# Reading the interface between a nanobody and a Halococcus phage repressor

The starting design was a 123-residue nanobody (VHH), modelled with its CDR3 lying along a loop of a phage repressor protein from Halococcus and its other contacts on the helical surface next door. All structures and effects described here were computed by structure prediction, and none was measured.

Target sequence, possibly one domain of the protein: MDYPILQFLADLDGYWIKPASMCLNLPYGRQAVASHCATLAEHGLVERHTDVAAYRIVEKGRAYLQNELSVEDLRETSDENDKDEDEDGDESG

Starting nanobody: QVQLVESGGGLVQAGGSLRLSCAASGSLSRNGIMGWYRQAPGKERELVAAIDYDGRTDYADSVKGRFTISRDNAKNTVYLQMNSLKPEDTAVYYCNFEDDIIPPGGEPGPEYWGKGTPVTVSS

Modelled complex:
């Protein structure tokens, strides 16, 4: 849920988006979107508008989104951790 | 200034249908969401259904499959078709308009509410 919300907000960079508008474009209910936006704001990934319940992504949220993509790109094709003991040793940060 | 005027409320038997209308006087932003909210006595106002200019919709779980929101952009009018009505649908129904986005550096757009139209569903 968090990734689709962050990506949607990142695509509308700089705009403040209300949960009502997000749930018209995402497969989530209005209360679920509103709750997640509040949680993302508490974690500093999005900012809440001072006057209305509207949200926009901030630098920390963009970095989080990019870090998620980078981690996924660096993973081998496997969801199987059975073979993966040596993979953490292969990755240099 | 925009005024929202609801109509179509009334008394209806359970299992019946009603069609609510909300006409706007004046110009509305194309970036806005029109919606229906309802408030039963002693309860908080809750979203029933919403629709944007392009026709994307959202519904409260309690009304999905029974209520249909639609919009006529040429007439600046939104409709709520309410089928299979239940006593728990009894409430005052309010029409709402608000902008769904705020540009960078901009201010929130105006929000408008109708005066409400009562709906009573008898068992």
């Amino acid at each position: 849920m968090d990734y689709p919300i962050l990506q949607f907000l990142a695509d509308l960079d700089g705009y403040w988006i209300k949960p009502a508008s997000m749930c018209l474009n995402l497969p989530y209910g209005r209360q679920a979107v509103a709750s997640h936006c509040a949680t993302l704001a508490e974690h500093g990934l999005v900012e809440r508008h001072t006057d209305v319940a509207a949200y926009r992504i901030v630098e920390k949220g963009r970095a989080y989104l990019q870090n998620e993509l980078s981690v996924e790109d660096l993973r081998e094709t496997s969801d199987e951790n059975d073979k993966d003991e040596d993979e953490d040793g292969d990755e240099s940060g | 200034q925009v005024q929202l005027v609801e109509s179509g409320g009334g008394l209806v038997q359970a299992g019946g249908s009603l069609r609510l209308s909300c006409a706007a006087s004046g110009s509305l932003s194309r970036n806005g969401i029109m919606g229906w909210y309802r408030q039963a006595p002693g309860k908080e106002r809750e979203l029933v259904a919403a629709i944007d200019y392009d026709g994307r919709t959202d519904y409260a779980d309690s009304v999905k499959g029974r209520f249909t929101i639609s919009r006529d952009n040429a007439k600046n009018t939104v409709y709520l078709q309410m089928n299979s009505l239940k006593p728990e649908d009894t409430a005052v129904y309010y029409c709402n308009f608000e902008d769904d986005i705020i540009p960078p550096g901009g201010e929130p757009g105006p929000e408008y509410w109708g005066k409400g139209t009562p709906v009573t569903v008898s068992s």

Numbering runs sequentially along each chain and follows no antibody scheme. In CDR3, binder D100 and I102 paired backbone to backbone with target K18 and W16, much like neighbouring β-strands, and binder E98 formed a salt bridge with K18. Binder I101 and P104 covered the target loop around Y15. Farther along, binder P108 rested against target H49 and V52, and binder E107 sat near the like-charged target D51.

On the helical side, binder I33 in CDR1 lay against target A20, S21 and L24. From CDR2, D52 and R56 also met L24, while D58 touched target C23. Framework residues Y37 and L47 engaged target R30. Each design was made from, and compared with, the best one so far, which I call the template.

## CDR3 and the helical patch beside it

When D99→E was introduced into the starting design, predicted binding to the target improved. This CDR3 residue hydrogen-bonded to target K18 through its backbone both before and after, so the contacts do not explain the gain. Glutamate keeps the charge and adds a methylene, which may have suited the local loop shape. E99 became part of the template.

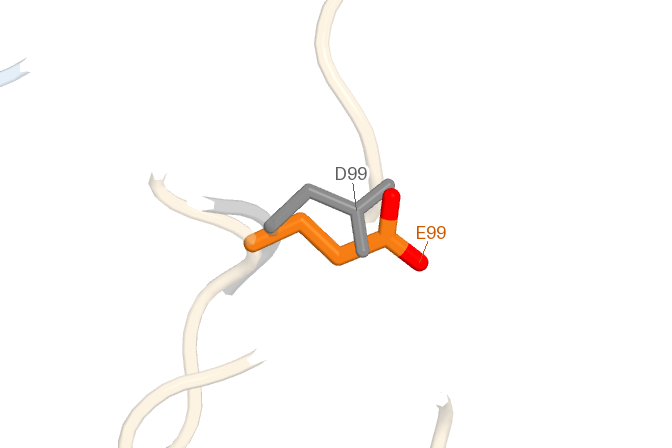
Close-up of binder D99→E, with the old side chain gray and the new one orange; target residues, blue in the close-ups, are too distant to be drawn here. Here and below, any dashes link polar atoms that lie close in one sampled model; a bond that most other predictions lack is treated as absent in the text.

Following D52→Y in CDR2, the complex showed severely impaired binding in the prediction. The aspartate had sat against target L24, and with tyrosine the binder could not be placed reliably. An aromatic ring might seem a natural partner for leucine, but there may have been no room for one. The template kept D52.

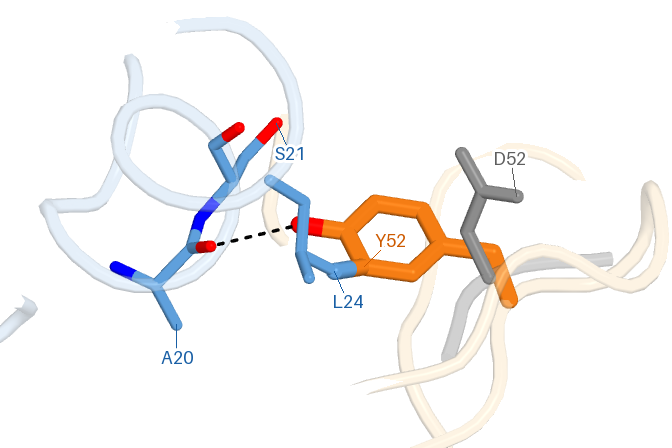
Binder D52→Y, shown with target A20, S21 and L24.

The binder was next altered by D100→F and P103→V, both in CDR3. Its predicted grip was loosened drastically. Besides pairing with the backbone of target K18, D100 had hydrogen-bonded to target S21, whereas P103 only grazed target Y15 and W16. Phenylalanine has no side-chain hydrogen-bonding group, and valine lacks proline's rigidity. Either could have mattered, and the pair gave no trustworthy model, so both were dropped.

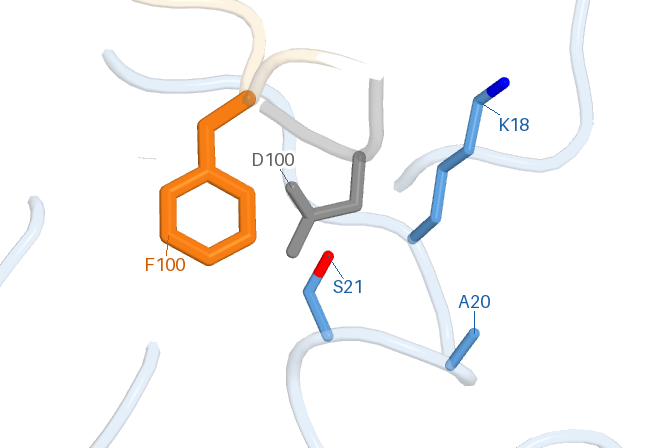
Binder D100→F, shown with target K18, A20 and S21.

When I33→L and I102→G were introduced together, predicted binding was greatly weakened. I33 had fitted against target A20 and L24, and I102 had met target W16 with both backbone and side chain. Leucine moves the branch point, while glycine removes the side chain and makes the strand more flexible. No dependable pose remained to separate these effects, and neither substitution was kept.

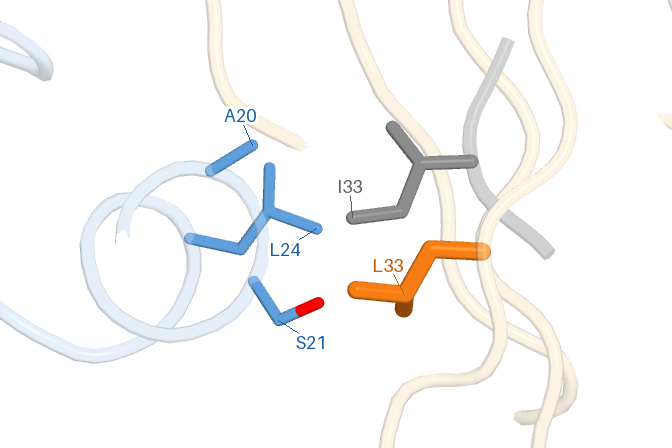
Binder I33→L, shown with target A20, S21 and L24.

Following E98→N and P104→R, the modelled complex showed badly impaired binding, and its arrangement became uncertain. In the template, E98 formed salt bridges with target K18 and R30, and P104 lay over target G14 and Y15. This design neutralized an acid facing basic residues and also replaced a compact ring with a long cation. It could not show which mattered more, and it was discarded.

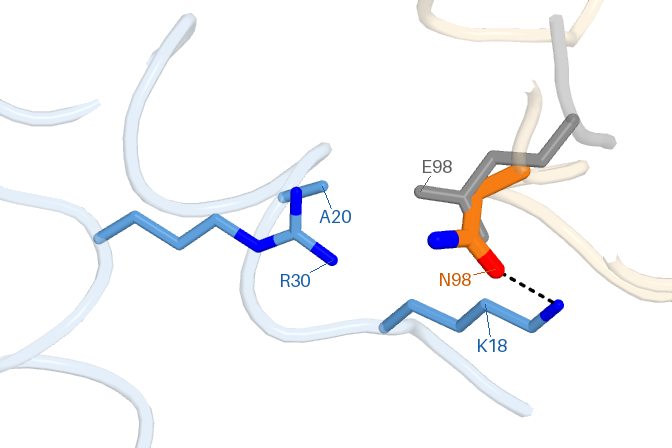
Binder E98→N, shown with target K18, A20 and R30.

Another design altered the binder by E98→D and I102→M. Its computed grip was loosened sharply, leaving no reliable placement. Aspartate preserved the charge facing target K18 and R30 but shortened its reach. Methionine stayed hydrophobic beside target W16 but gave up the β-branching that favors an extended strand. Both looked conservative, and this design alone could not assign the blame. The template stayed as it was.

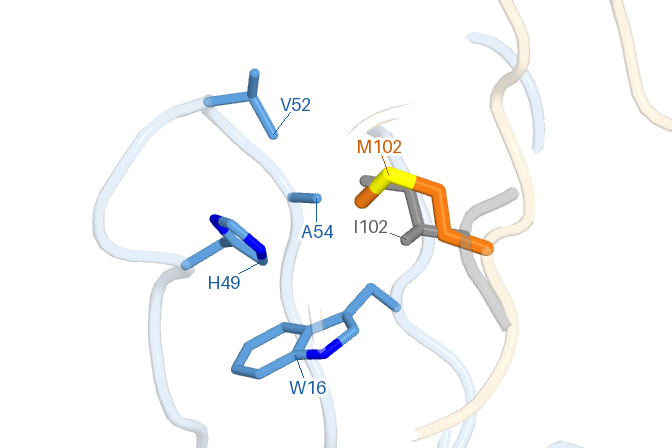
Binder I102→M, shown with target W16, H49, V52 and A54.

## CDR1 and CDR2 around target L24

When R56→L was introduced into the template, predicted binding was left essentially unchanged. Arginine and leucine both rested against target L24. Presumably the aliphatic part of arginine already supplied what leucine could offer, and its charge contributed little. With no clear gain, the template retained R56.

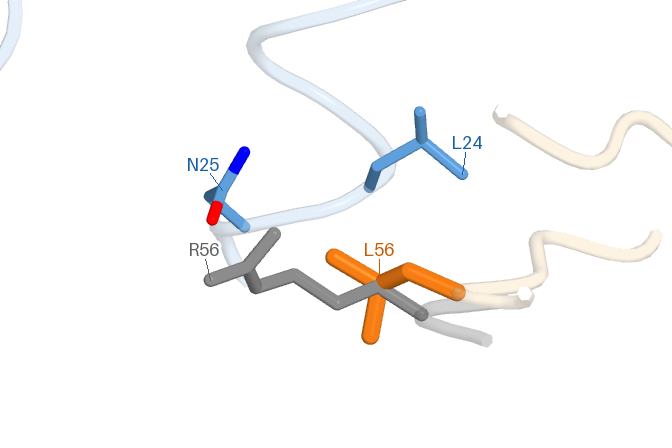
Binder R56→L, shown with target L24 and N25.

Following I33→T and D52→M, the complex showed far poorer binding in the prediction. I33 had contacted target A20 and L24, and D52 had shared L24 with it. Threonine put a hydroxyl on that nonpolar patch, while methionine put a longer, uncharged chain where a short acid had been. The resulting model was too uncertain to tell their effects apart, and neither went forward.

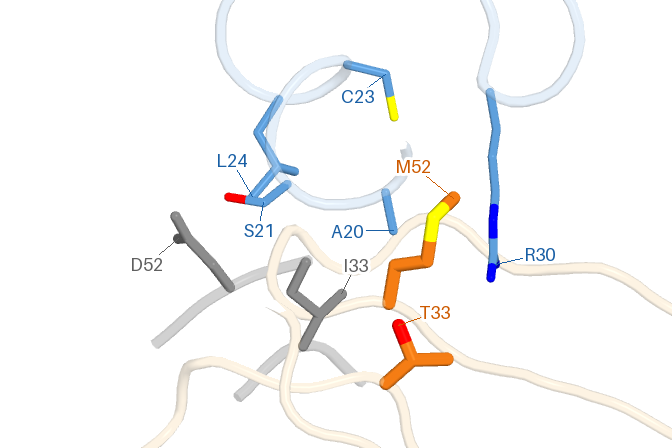
Binder I33→T and D52→M, shown with target A20, S21, C23, L24 and R30.

The binder was then altered by D58→F alone. Its predicted grip was loosened severely. This CDR2 aspartate had touched target C23, and the phenylalanine version found no convincing position on the target. As at binder position 52, exchanging a small acid for a ring may have crowded the helix, although the lost charge could also have counted. D58 stayed.

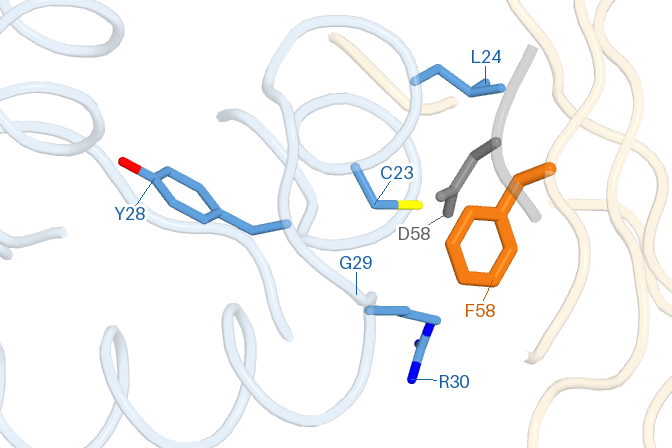
Binder D58→F, shown with target C23, L24, Y28, G29 and R30.

## Along the target loop and out to its flanks

When P104→R was introduced by itself, predicted binding was heavily weakened and the pose became unreliable. Proline had covered target G14 and Y15, where its ring offered a compact nonpolar surface and probably helped shape CDR3. The substitution was rejected. It was also enough to account for the earlier loss with E98→N, which left the effect of that asparagine unknown.

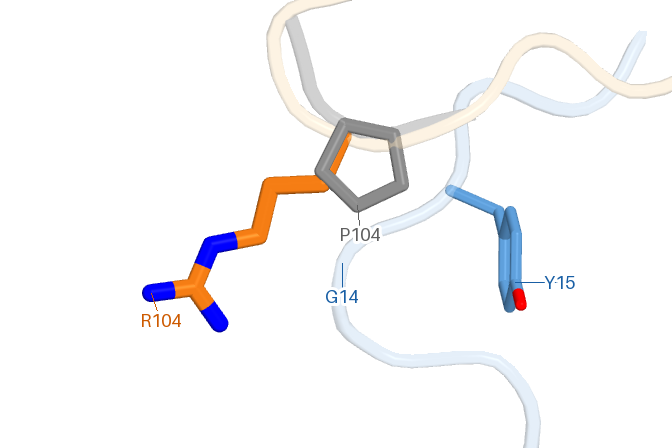
Binder P104→R, shown with target G14 and Y15.

Following I101→Y and I102→M, the modelled complex showed greatly impaired binding, with no well-defined arrangement. I101 had nestled against target Y15 and I17, and I102 against target W16. Replacing both removed consecutive β-branched residues from the paired strand, which may have disturbed both its shape and its fit. Neither substitution was isolated, and the template kept both isoleucines.

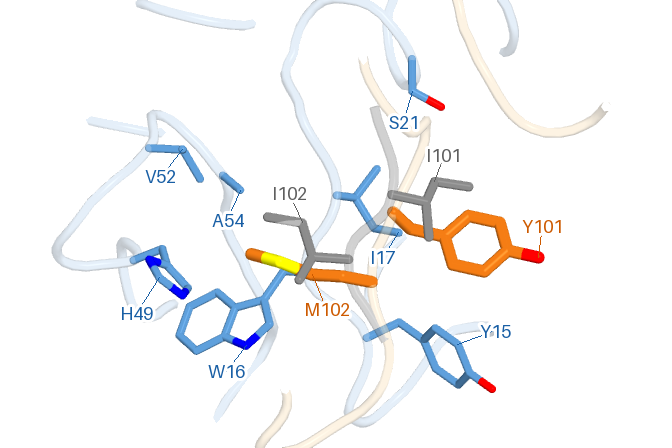
Binder I101→Y and I102→M, shown with target Y15, W16, I17, S21, H49, V52 and A54.

Next the binder was altered by R56→L together with E98→D. Its predicted grip was tightened. L56 touched target L24 as arginine had, and D98 kept the salt bridge to target K18 but not the one to R30. Those contacts give no obvious reason for a gain. Since R56→L had been neutral on this template, the shorter acid probably helped, alone or in concert with the leucine. Its acceptance here also pointed to I102→M as the likelier problem in their earlier pairing. L56 and D98 both entered the template.

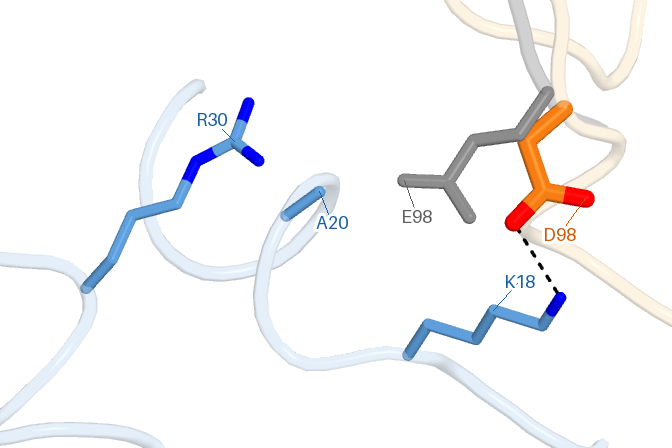
Binder E98→D, shown with target K18, A20 and R30.

When I102→E was introduced into this new template, predicted binding was weakened dramatically, and the binder had no dependable placement. Isoleucine had lain against target W16 while its backbone paired with that residue. Glutamate could in principle form the same backbone bonds, so the likely costs were lost hydrophobic contact, a charge beside the indole and a weaker strand preference. I102 was retained.

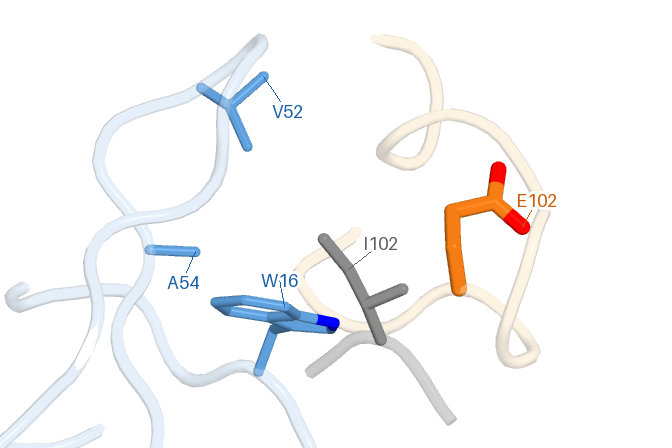
Binder I102→E laid onto the earlier design's pose, shown with target W16, V52 and A54.

Following D100→T, the complex showed greatly improved binding in the prediction. Backbone pairing and close contact with target K18 survived. Aspartate had hydrogen-bonded to the backbone of target S21, and threonine also hydrogen-bonded to that serine, while neighbouring binder I101 gained a contact with it. Threonine is small, polar and β-branched, so it plausibly steadied the strand while still satisfying S21. T100 was carried forward.

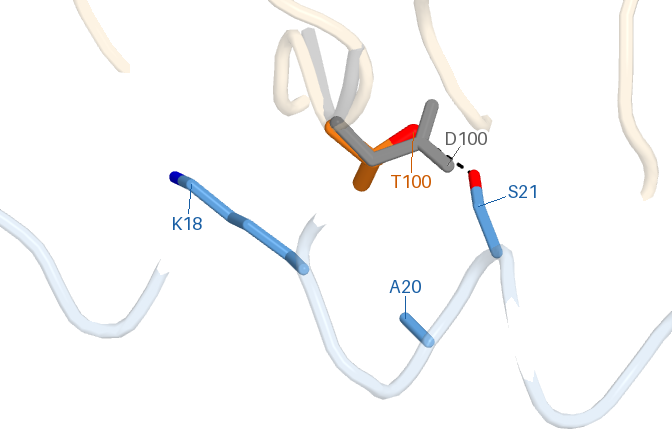
Binder D100→T, shown with target K18, A20 and S21.

With T100 in place, the binder was again altered by P104→R. Its computed grip was loosened greatly. This time the model could be read: arginine still reached target G14 but had lost the contact with Y15. That supported the idea that proline's fit against the tyrosine mattered, and P104 remained.

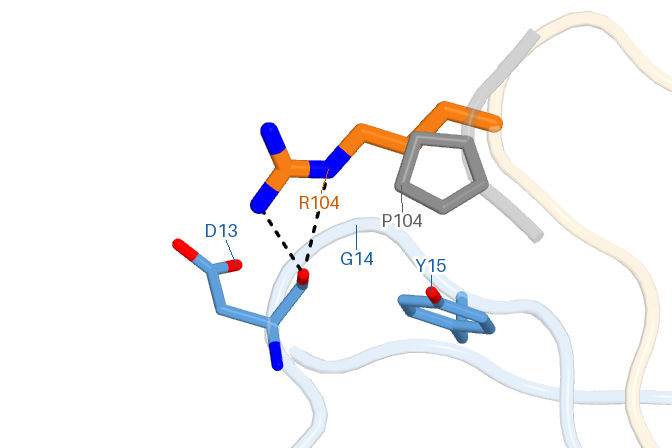
Binder P104→R, shown with target D13, G14 and Y15.

When L56→F was introduced into the template, predicted binding was weakened. Leucine now only brushed target L24 and N25, whereas phenylalanine made fuller contact with L24. More contact therefore did not mean a better design, and the contacts leave the loss unexplained. The template kept L56.

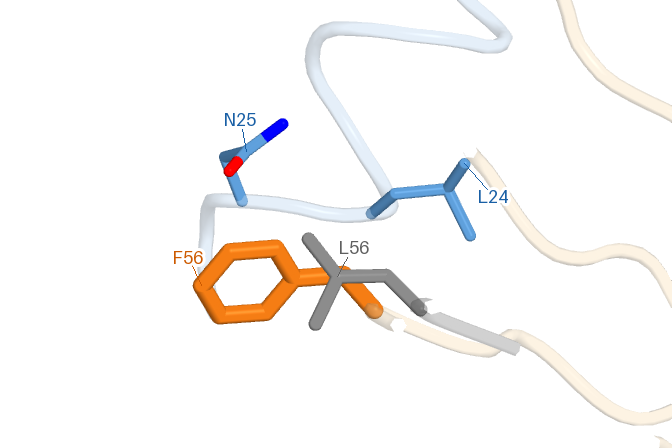
Binder L56→F, shown with target L24 and N25.

Following E99→D and P108→S, the modelled complex showed much poorer binding. Either acid at binder position 99 made only glancing contact with target K18. Serine at 108 still met target V52 but lost proline's contact with H49, and binder P103 came away from target Y15. A more flexible CDR3 could explain this, but the design also reversed the earlier beneficial D99→E, so serine could not take all the blame. Both were rejected.

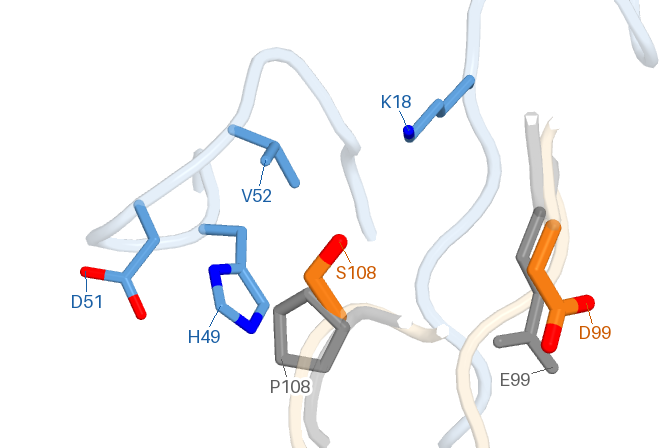
Binder P108→S and E99→D, shown with target K18, H49, D51 and V52.

## What this target asks of a binder

The best design overall was the template carrying R56→L, E98→D, D99→E and D100→T. It was predicted to bind far better than the start, with a confidently modelled interface.

Its sequence: QVQLVESGGGLVQAGGSLRLSCAASGSLSRNGIMGWYRQAPGKERELVAAIDYDGLTDYADSVKGRFTISRDNAKNTVYLQMNSLKPEDTAVYYCNFDETIIPPGGEPGPEYWGKGTPVTVSS

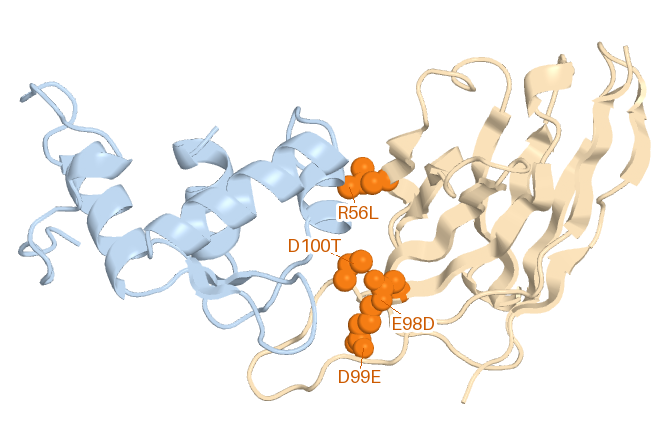
The whole final complex, with the target pale blue, the binder pale orange and the side chains that differ from the start as orange spheres.

The predictions favored a CDR3 strand paired with the backbone of target W16 and K18. On the binder, that meant a short acid at 98 facing K18, glutamate at 99, and threonine at 100 to hydrogen-bond with target S21. Isoleucines at 101 and 102 supplied nonpolar contact with target Y15, I17 and W16, although only 102 was tested alone. Proline was favored at 104 over target G14 and Y15. The support for P103 and P108 came only from paired substitutions.

Around target L24, the predictions favored keeping binder I33, also changed only in pairs, and the small acids D52 and D58. Position 56 accepted arginine or leucine, and phenylalanine did worse than leucine. The framework contacts with target R30 and the like-charge pairing of binder E107 with target D51 went untested.

The clearest things to avoid in these models were aromatic rings at binder 52 and 58, an acid at 102 and arginine at 104. Overall, the predictions favored small, polar adjustments near target K18 and S21, with the surrounding isoleucines and prolines left in place.